# Mutating a minibinder against a Kineosporia RNA polymerase sigma factor

The surface this binder covered was a mostly helical patch of an RNA polymerase sigma factor from Kineosporia, where leucines, valines and a tyrosine lay among charged and polar side chains. The binder was 84 residues long, and the target sequence may be just one domain of the full protein.

Target: MAADVGSAAPTGRGDYESLFPELWRKAYVVAYQVLGSQAQAEDAAQEAMAKAYSWWGRINKSPHGWVAKTAYTQAIDIARRQVRHQEVLGADDEDRPARGDARLEDRMDLTAAIERLPRRQREVIVLRYLADQSEADTAATLGMRVTTVRKHAQRGLATLGGHLASEVREV

Starting binder: MKKKISKYEKRYLYFLAVIILKSVYRKIKESPGGKDSEKLKQKFLEEYEKFEEYFKKNPIEDKKELLKKILKLFEMMIKVLKNE

Structure prediction before any mutation:
């Protein structure tokens, strides 16, 4: 029904279709961890999957990792737009979601710490722990050795631990 | 401003840190020879399980106390991962 609009070769298109449920779930889970909203996580996952389709010929060796990274980036973009939107609207609560949703600003504290990490450390943290990927899969996705993945994870977690320690002192 | 802070909002304030802790917990628990193979790993698993049960039964209203528990686990996790 929908036209195939991708410029990539159709080779592996069946692989995209067969992997779609796994990839969508991975994208959704990562986005939800950032956003705390089912509707917004679905939006981020849909965008990540559309991009995966467009780039399929380049990513099909490590599609789970690629989709997870892309969903994280989309979720961060959505979260940043929502913070700006709420600042513009001010204190008017009439159209706010029910208070049962986690506060986006509070979730952004640790997410902001992740975003301040050097890029490779951030990518490793997202893949290893938000996307729950193995060291080997993370290494394959990022094109680095497993020992390098370990070092980046260790350094990134130590930095996040320092952020948590600072929050404890200030509270 | 008289808005009540929801219990769910307080629980979600630190969920990314807890998600990281949970991911490490599962990886250690499911690793080959992971059961009781190292005292530090065993202590981390036990403390995480205590935290998870405590959190389920006693939603922590005090942000500082919740952060202290999460920080303790995070530091322990870092030590476990350094001993690989």
């Amino acid at each position: 029904m929908a036209a195939d609009v991708g410029s990539a070769a159709p080779t592996g298109r069946g692989d995209y279709e067969s992997l779609f449920p796994e990839l969508w779930r991975k994208a959704y889970v990562v986005a939800y961890q950032v956003l705390g909203s089912q509707a917004q996580a679905e939006d981020a996952a849909q965008e990540a999957m559309a991009k995966a389709y467009s780039w399929w010929g380049r990513i099909n060796k490590s599609p789970h990792g690629w989709v997870a990274k892309t969903a994280y980036t989309q979720a961060i973009d959505i979260a940043r737009r929502q913070v700006r939107h709420q600042e513009v609207l001010g204190a008017d609560d009439e159209d706010r979601p029910a208070r049962g949703d986690a506060r986006l600003e509070d979730r952004m504290d640790l997410t902001a710490a992740i975003e301040r990490l050097p890029r490779r450390q951030r990518e490793v943290i997202v893949l290893r722990y938000l996307a729950d990927q193995s060291e080997a899969d993370t290494a394959a996705t990022l094109g680095m050795r497993v020992t390098t993945v370990r070092k980046h994870a260790q350094r990134g977690l130590a930095t996040l631990g320092g952020h948590l320690a600072s929050e404890v002192r200030e509270v | 401003m008289k808005k009540k802070i929801s219990k769910y909002e307080k629980r979600y304030l630190y969920f990314l840190a807890v998600i990281i802790l949970k991911s490490v917990y599962r990886k250690i628990k499911e690793s080959p020879g992971g059961k009781d193979s190292e005292k530090l790993k065993q202590k981390f698993l036990e403390e995480y399980e205590k935290f998870e049960e405590y959190f389920k039964k006693n939603p922590i209203e005090d942000k500082k106390e919740l952060l202290k528990k999460i920080l303790k686990l995070f530091e322990m996790m870092i030590k476990v991962l350094k001993n690989e």

All structures and binding effects here were predicted by a model, so experiments might show something different. Each mutant was compared with the parent, meaning the best design at that point, and mutations were carried forward only where noted. All mutations were in the binder.

## K3W+E9Y+E84R

In helix 1, K3 had no stable contact and E9 rested against target R103, while E84 at the C-terminus grazed target R150. The mutant came out about level with the parent in the prediction.

W3 found no partner, and Y9 lay against target D109. R84 formed a salt bridge with target E135 but also pressed against the positively charged target R150, so attraction and repulsion may have offset each other.

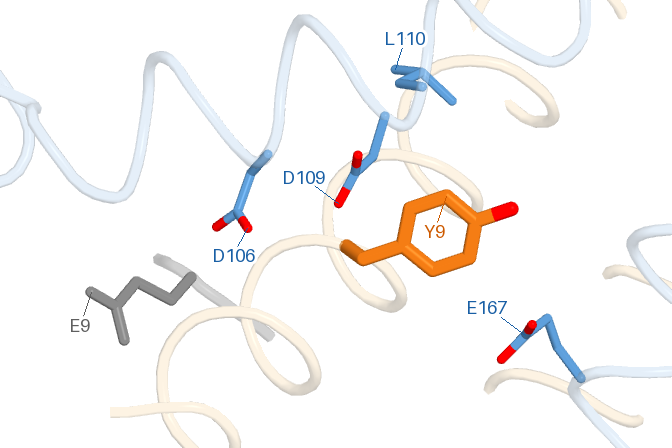
E9Y near target D106, D109, L110 and E167, with the old binder laid onto the new pose, the old side chain gray, the new one orange and target residues blue. These views use one predicted model apiece and draw its polar contacts as dashes; only those that persist from model to model count as bonds in the text.

## A17V+I19W+K27Y

All three positions were in helix 2. A17 touched target L164, I19 touched target Q33, and K27 formed a salt bridge with target D132 and a hydrogen bond to the backbone of target R128. The combination was computed to be unfavorable.

The binder shifted, and W19 reached target V29 and hydrogen-bonded to target Q33. However, V17 had no stable contact, and Y27 traded the lysine's polar interactions for contact with target E135. Those losses may have outweighed the gain, though no single mutation could be blamed.

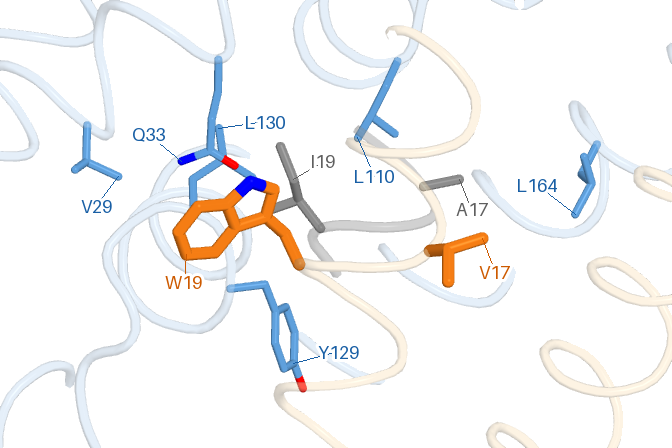
I19W and A17V with target V29, Q33, L110, Y129, L130 and L164.

## I20T

I20, in helix 2, sat against target Y129. With threonine there, the design came out far behind in the prediction.

T20 still touched that tyrosine and binder I5 gained target E167, but binder K27 lost its hydrogen bond and binder L67 left target V171. A smaller side chain bearing a hydroxyl was probably a poor match for this largely nonpolar spot.

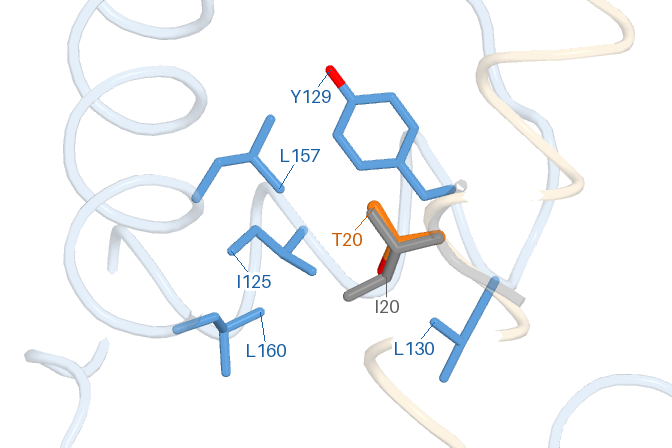
I20T among target I125, Y129, L130, L157 and L160.

## M77L

M77, in helix 4, leaned on target L157. Swapping it for leucine was computed to be unfavorable.

L77 kept that contact and binder I78 picked up target A158, while binder K27 lost its hydrogen bond. Leucine is also hydrophobic, but it is branched and shorter, so it may have fitted less well than flexible methionine.

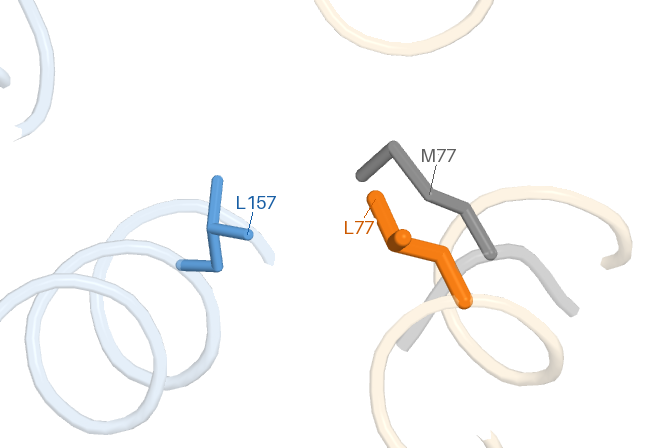
M77L beside target L157.

## K27R

This mutation kept the positive charge at the helix 2 position that linked target D132 and the backbone of target R128. The prediction was essentially unchanged.

R27 lost both the salt bridge and the hydrogen bond while staying near the like charge of target R128. Elsewhere, binder Y8 gained target D106. The lysine's polar contacts therefore seemed replaceable, which argued against that hydrogen bond alone explaining the earlier setbacks.

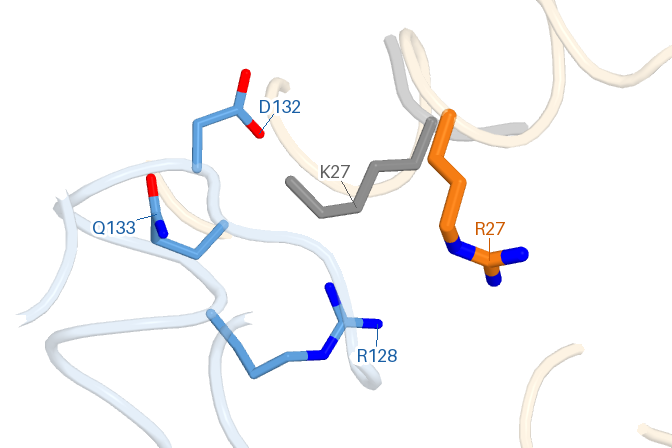
K27R with target R128, D132 and Q133.

## Y12V+I70N+K82N

Y12, in the loop after helix 1, lay against target R107. In helix 4, I70 brushed target L164 and K82 touched target Q154. The mutant fell far behind the parent in the prediction.

The binder could no longer be placed reliably on the target. Removing an aromatic ring and adding asparagines, which are poor helix formers, could both have contributed.

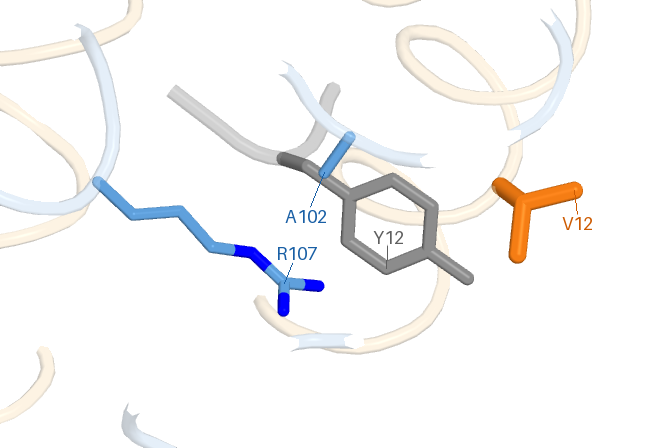
Y12V near target A102 and R107, with the mutant laid onto the parent's pose.

## K7L+E9R+I19T

In helix 1, K7 had no lasting partner and E9 touched target R103, while I19 in helix 2 touched target Q33. This mutant came out ahead in the prediction and became the parent.

The binder settled into a shifted pose. T19 contacted target Q33 and L130, and binder Y8 hydrogen-bonded to the backbone of target L35, but neither L7 nor R9 held a stable contact. Reversing the charge at position 9 might have suited the acidic stretch around target D106, although the three mutations were never separated.

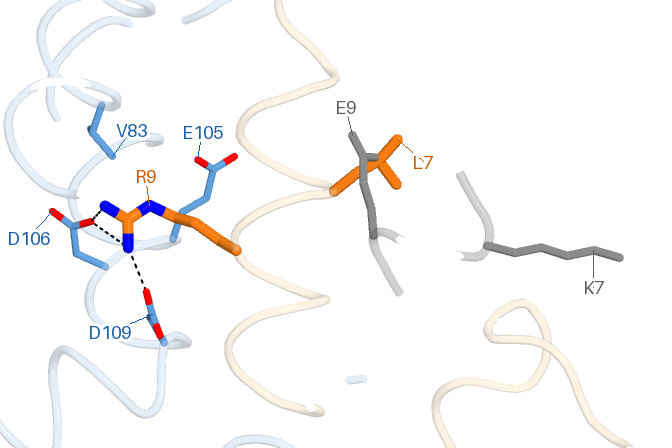
E9R and K7L with target V83, E105, D106 and D109, the old binder laid onto the new pose.

## M1S+L16W+L71Y

M1 made no consistent contact. L16 in helix 2 nestled against target L110, T111 and L130, and L71 in helix 4 against target L164, A165 and V168. Together the mutations were computed to be roughly neutral.

S1 stayed unengaged and Y71 kept the leucine's partners. W16 additionally reached target V34, Y72 and I114 and hydrogen-bonded to the backbone of target Q33. Binder Y8 lost its hydrogen bond and binder K68 left target V168, so the extra bulk may simply have exchanged some contacts for others.

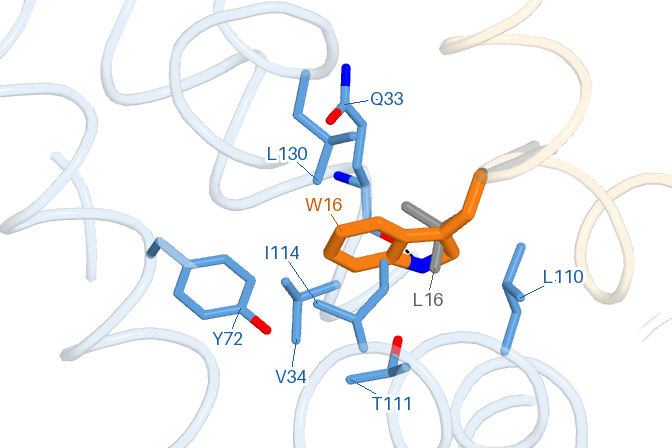
L16W among target Q33, V34, Y72, L110, T111, I114 and L130.

## Y12W+L71I+F74S

In this parent, loop residue Y12 touched target V34 and L35. Along helix 4, L71 covered target L164, A165 and V168, and F74 covered target L157, L160, G161 and L164. The set was computed to be strongly unfavorable.

No dependable pose emerged. Replacing a large ring with serine on a hydrophobic face was a plausible cause, but the other two mutations could not be excluded.

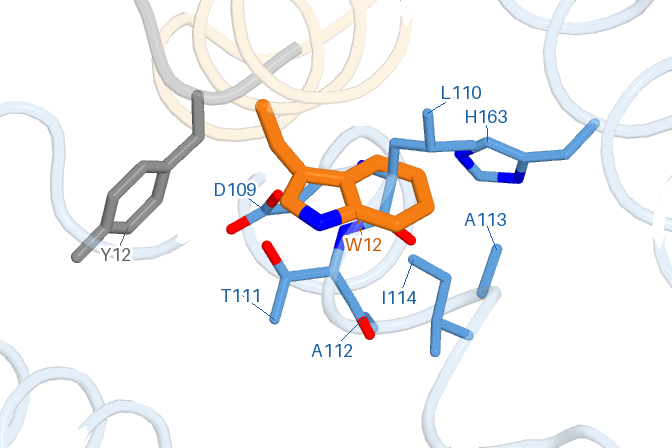
Y12W near target D109 through I114 and H163, with the mutant laid onto the parent's pose.

## F74Y

This mutation added a hydroxyl to the helix 4 ring that lay over target G161, among target L157, L160 and L164. It came out behind in the prediction.

Y74 hydrogen-bonded to the backbone of target L157 but lost target L160. The binder moved, and its L16 parted from target T111 and L130. Glycine leaves a shallow hollow that can seat a ring, and accommodating the hydroxyl there probably disturbed packing elsewhere.

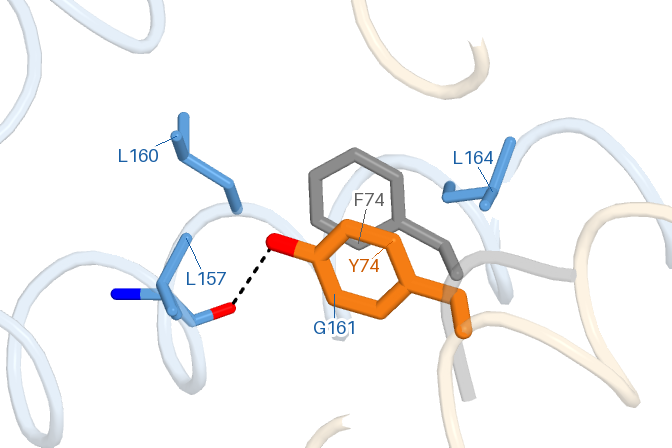
F74Y with target L157, L160, G161 and L164.

## K4F

K4, early in helix 1, had no persistent contact with the target. Phenylalanine there was computed to be favorable, and this mutant became the parent.

F4 had no persistent contact either, so the interface did not explain the gain. An effect on the binder's own structure was possible.

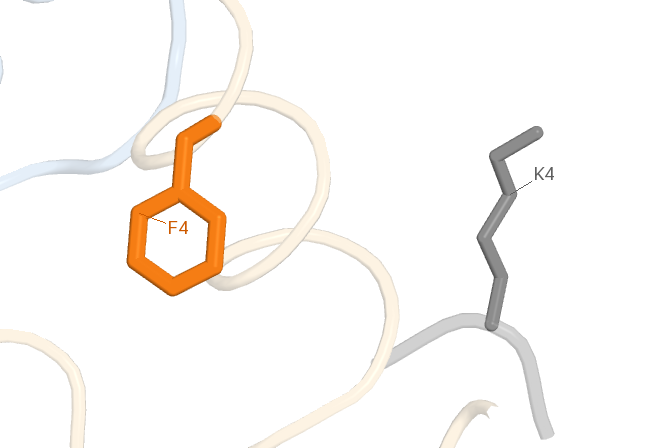
K4F with the old binder laid onto the new pose and no target residue close enough to draw.

## Y12Q+L13S+M77L

In the loop, Y12 now lacked a stable partner and L13 skimmed target D109, while M77 in helix 4 still rested on target L157. In the prediction, the mutant came out behind.

Q12 only grazed target G36 and D109, S13 brushed target M108, and L77 stayed on target L157. M77L was a reasonable suspect, having been unfavorable alone in an earlier parent.

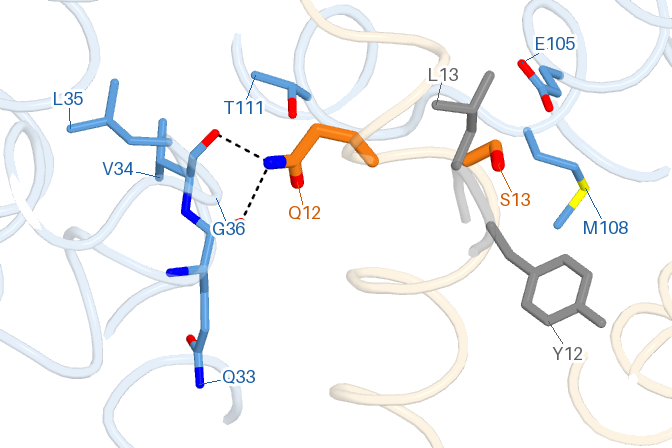
L13S and Y12Q with target Q33 through G36, E105, M108 and T111.

## L13S

Here the loop leucine, with its light touch on target D109, was changed alone. The computed result was about even with the parent.

S13 lay against target D109 and hydrogen-bonded to the backbone of target M108. This position apparently did not need a hydrophobic side chain, which pointed toward M77L or Y12Q in the previous mutant.

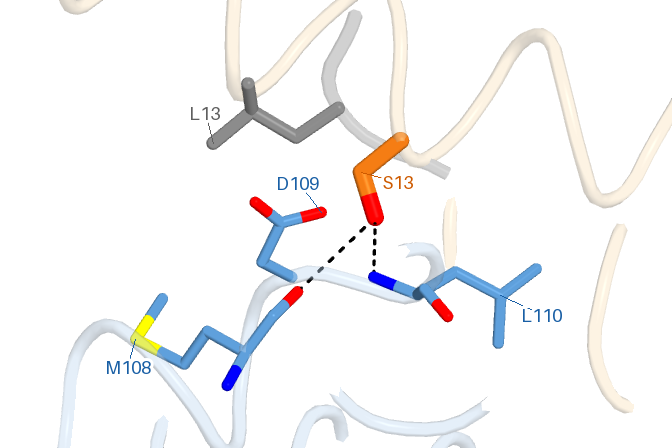
L13S beside target M108, D109 and L110, with the old binder laid onto the new pose.

## L16R

L16, in helix 2, was tucked among target Q33, L110, T111 and L130. Arginine in its place was computed to be unfavorable.

R16 made a salt bridge with target D109 and hydrogen bonds to target T111 and the backbone of target Q33, yet lost both target leucines. Since tryptophan had been tolerated in a combined mutant, the likely problem was charge more than size. New polar bonds often fail to repay the cost of taking a charged group out of water.

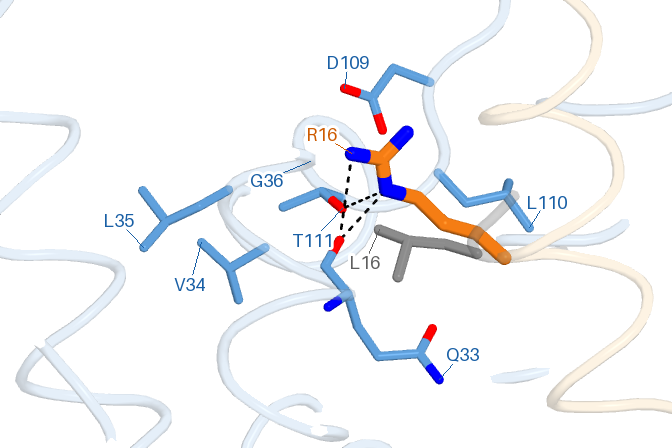
L16R with target Q33 through G36, D109, L110 and T111.

## F74D

Aspartate replaced the helix 4 ring that covered target L157, L160, G161 and L164. The mutant came out far behind in the prediction.

The model found no reliable placement for the binder. A short, charged side chain presumably left the hollow unfilled and offered its leucine rim nothing to pair with.

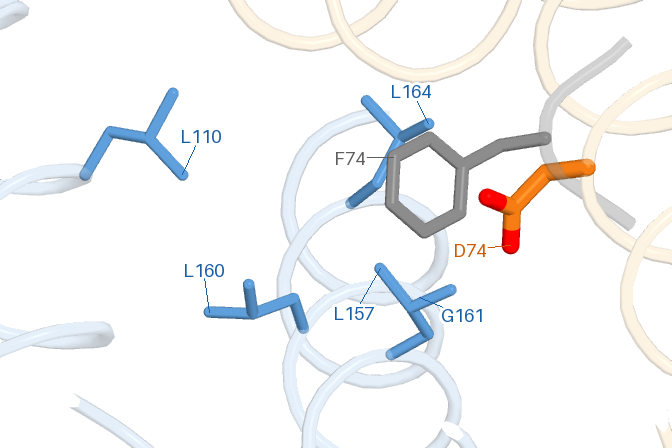
F74D with target L110, L157, L160, G161 and L164.

## The final design and what this target wants

The best design carried K4F+K7L+E9R+I19T. It came out ahead of the start in the prediction, with a confidently modelled interface in which binder R9 now touched target G36 and hydrogen-bonded to the backbone of target V34.

Final binder: MKKFISLYRKRYLYFLAVTILKSVYRKIKESPGGKDSEKLKQKFLEEYEKFEEYFKKNPIEDKKELLKKILKLFEMMIKVLKNE

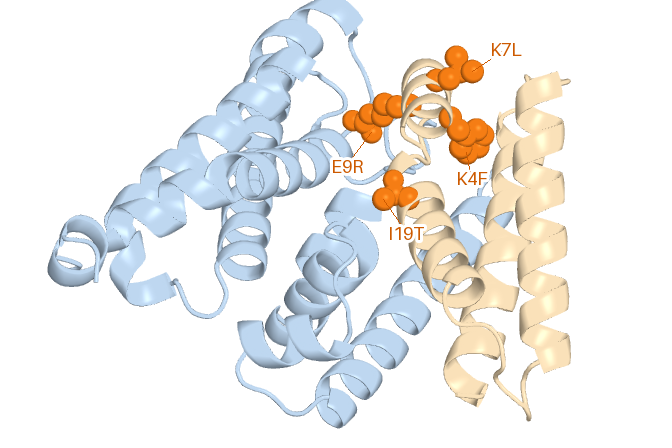
The final complex, with the target pale blue, the binder pale orange and side chains that differ from the start as orange spheres.

The predictions favored a hydrophobic face built from binder helices 2 and 4. That meant phenylalanine at 74 over target G161 and its flanking leucines, isoleucine at 20 against target Y129, a large nonpolar residue at 16 against target L110 and L130, and methionine at 77 on target L157. Binder S23, R26 and K27 supplied polar contacts to target D132, though position 27 also tolerated arginine, just as position 13 tolerated serine.

The predictions disfavored charge at 16 or 74, a hydroxyl at 20 or 74, and leucine at 77, even where new hydrogen bonds appeared. The designs they favored kept that hydrophobic face intact and varied helix 1 and position 19 around it.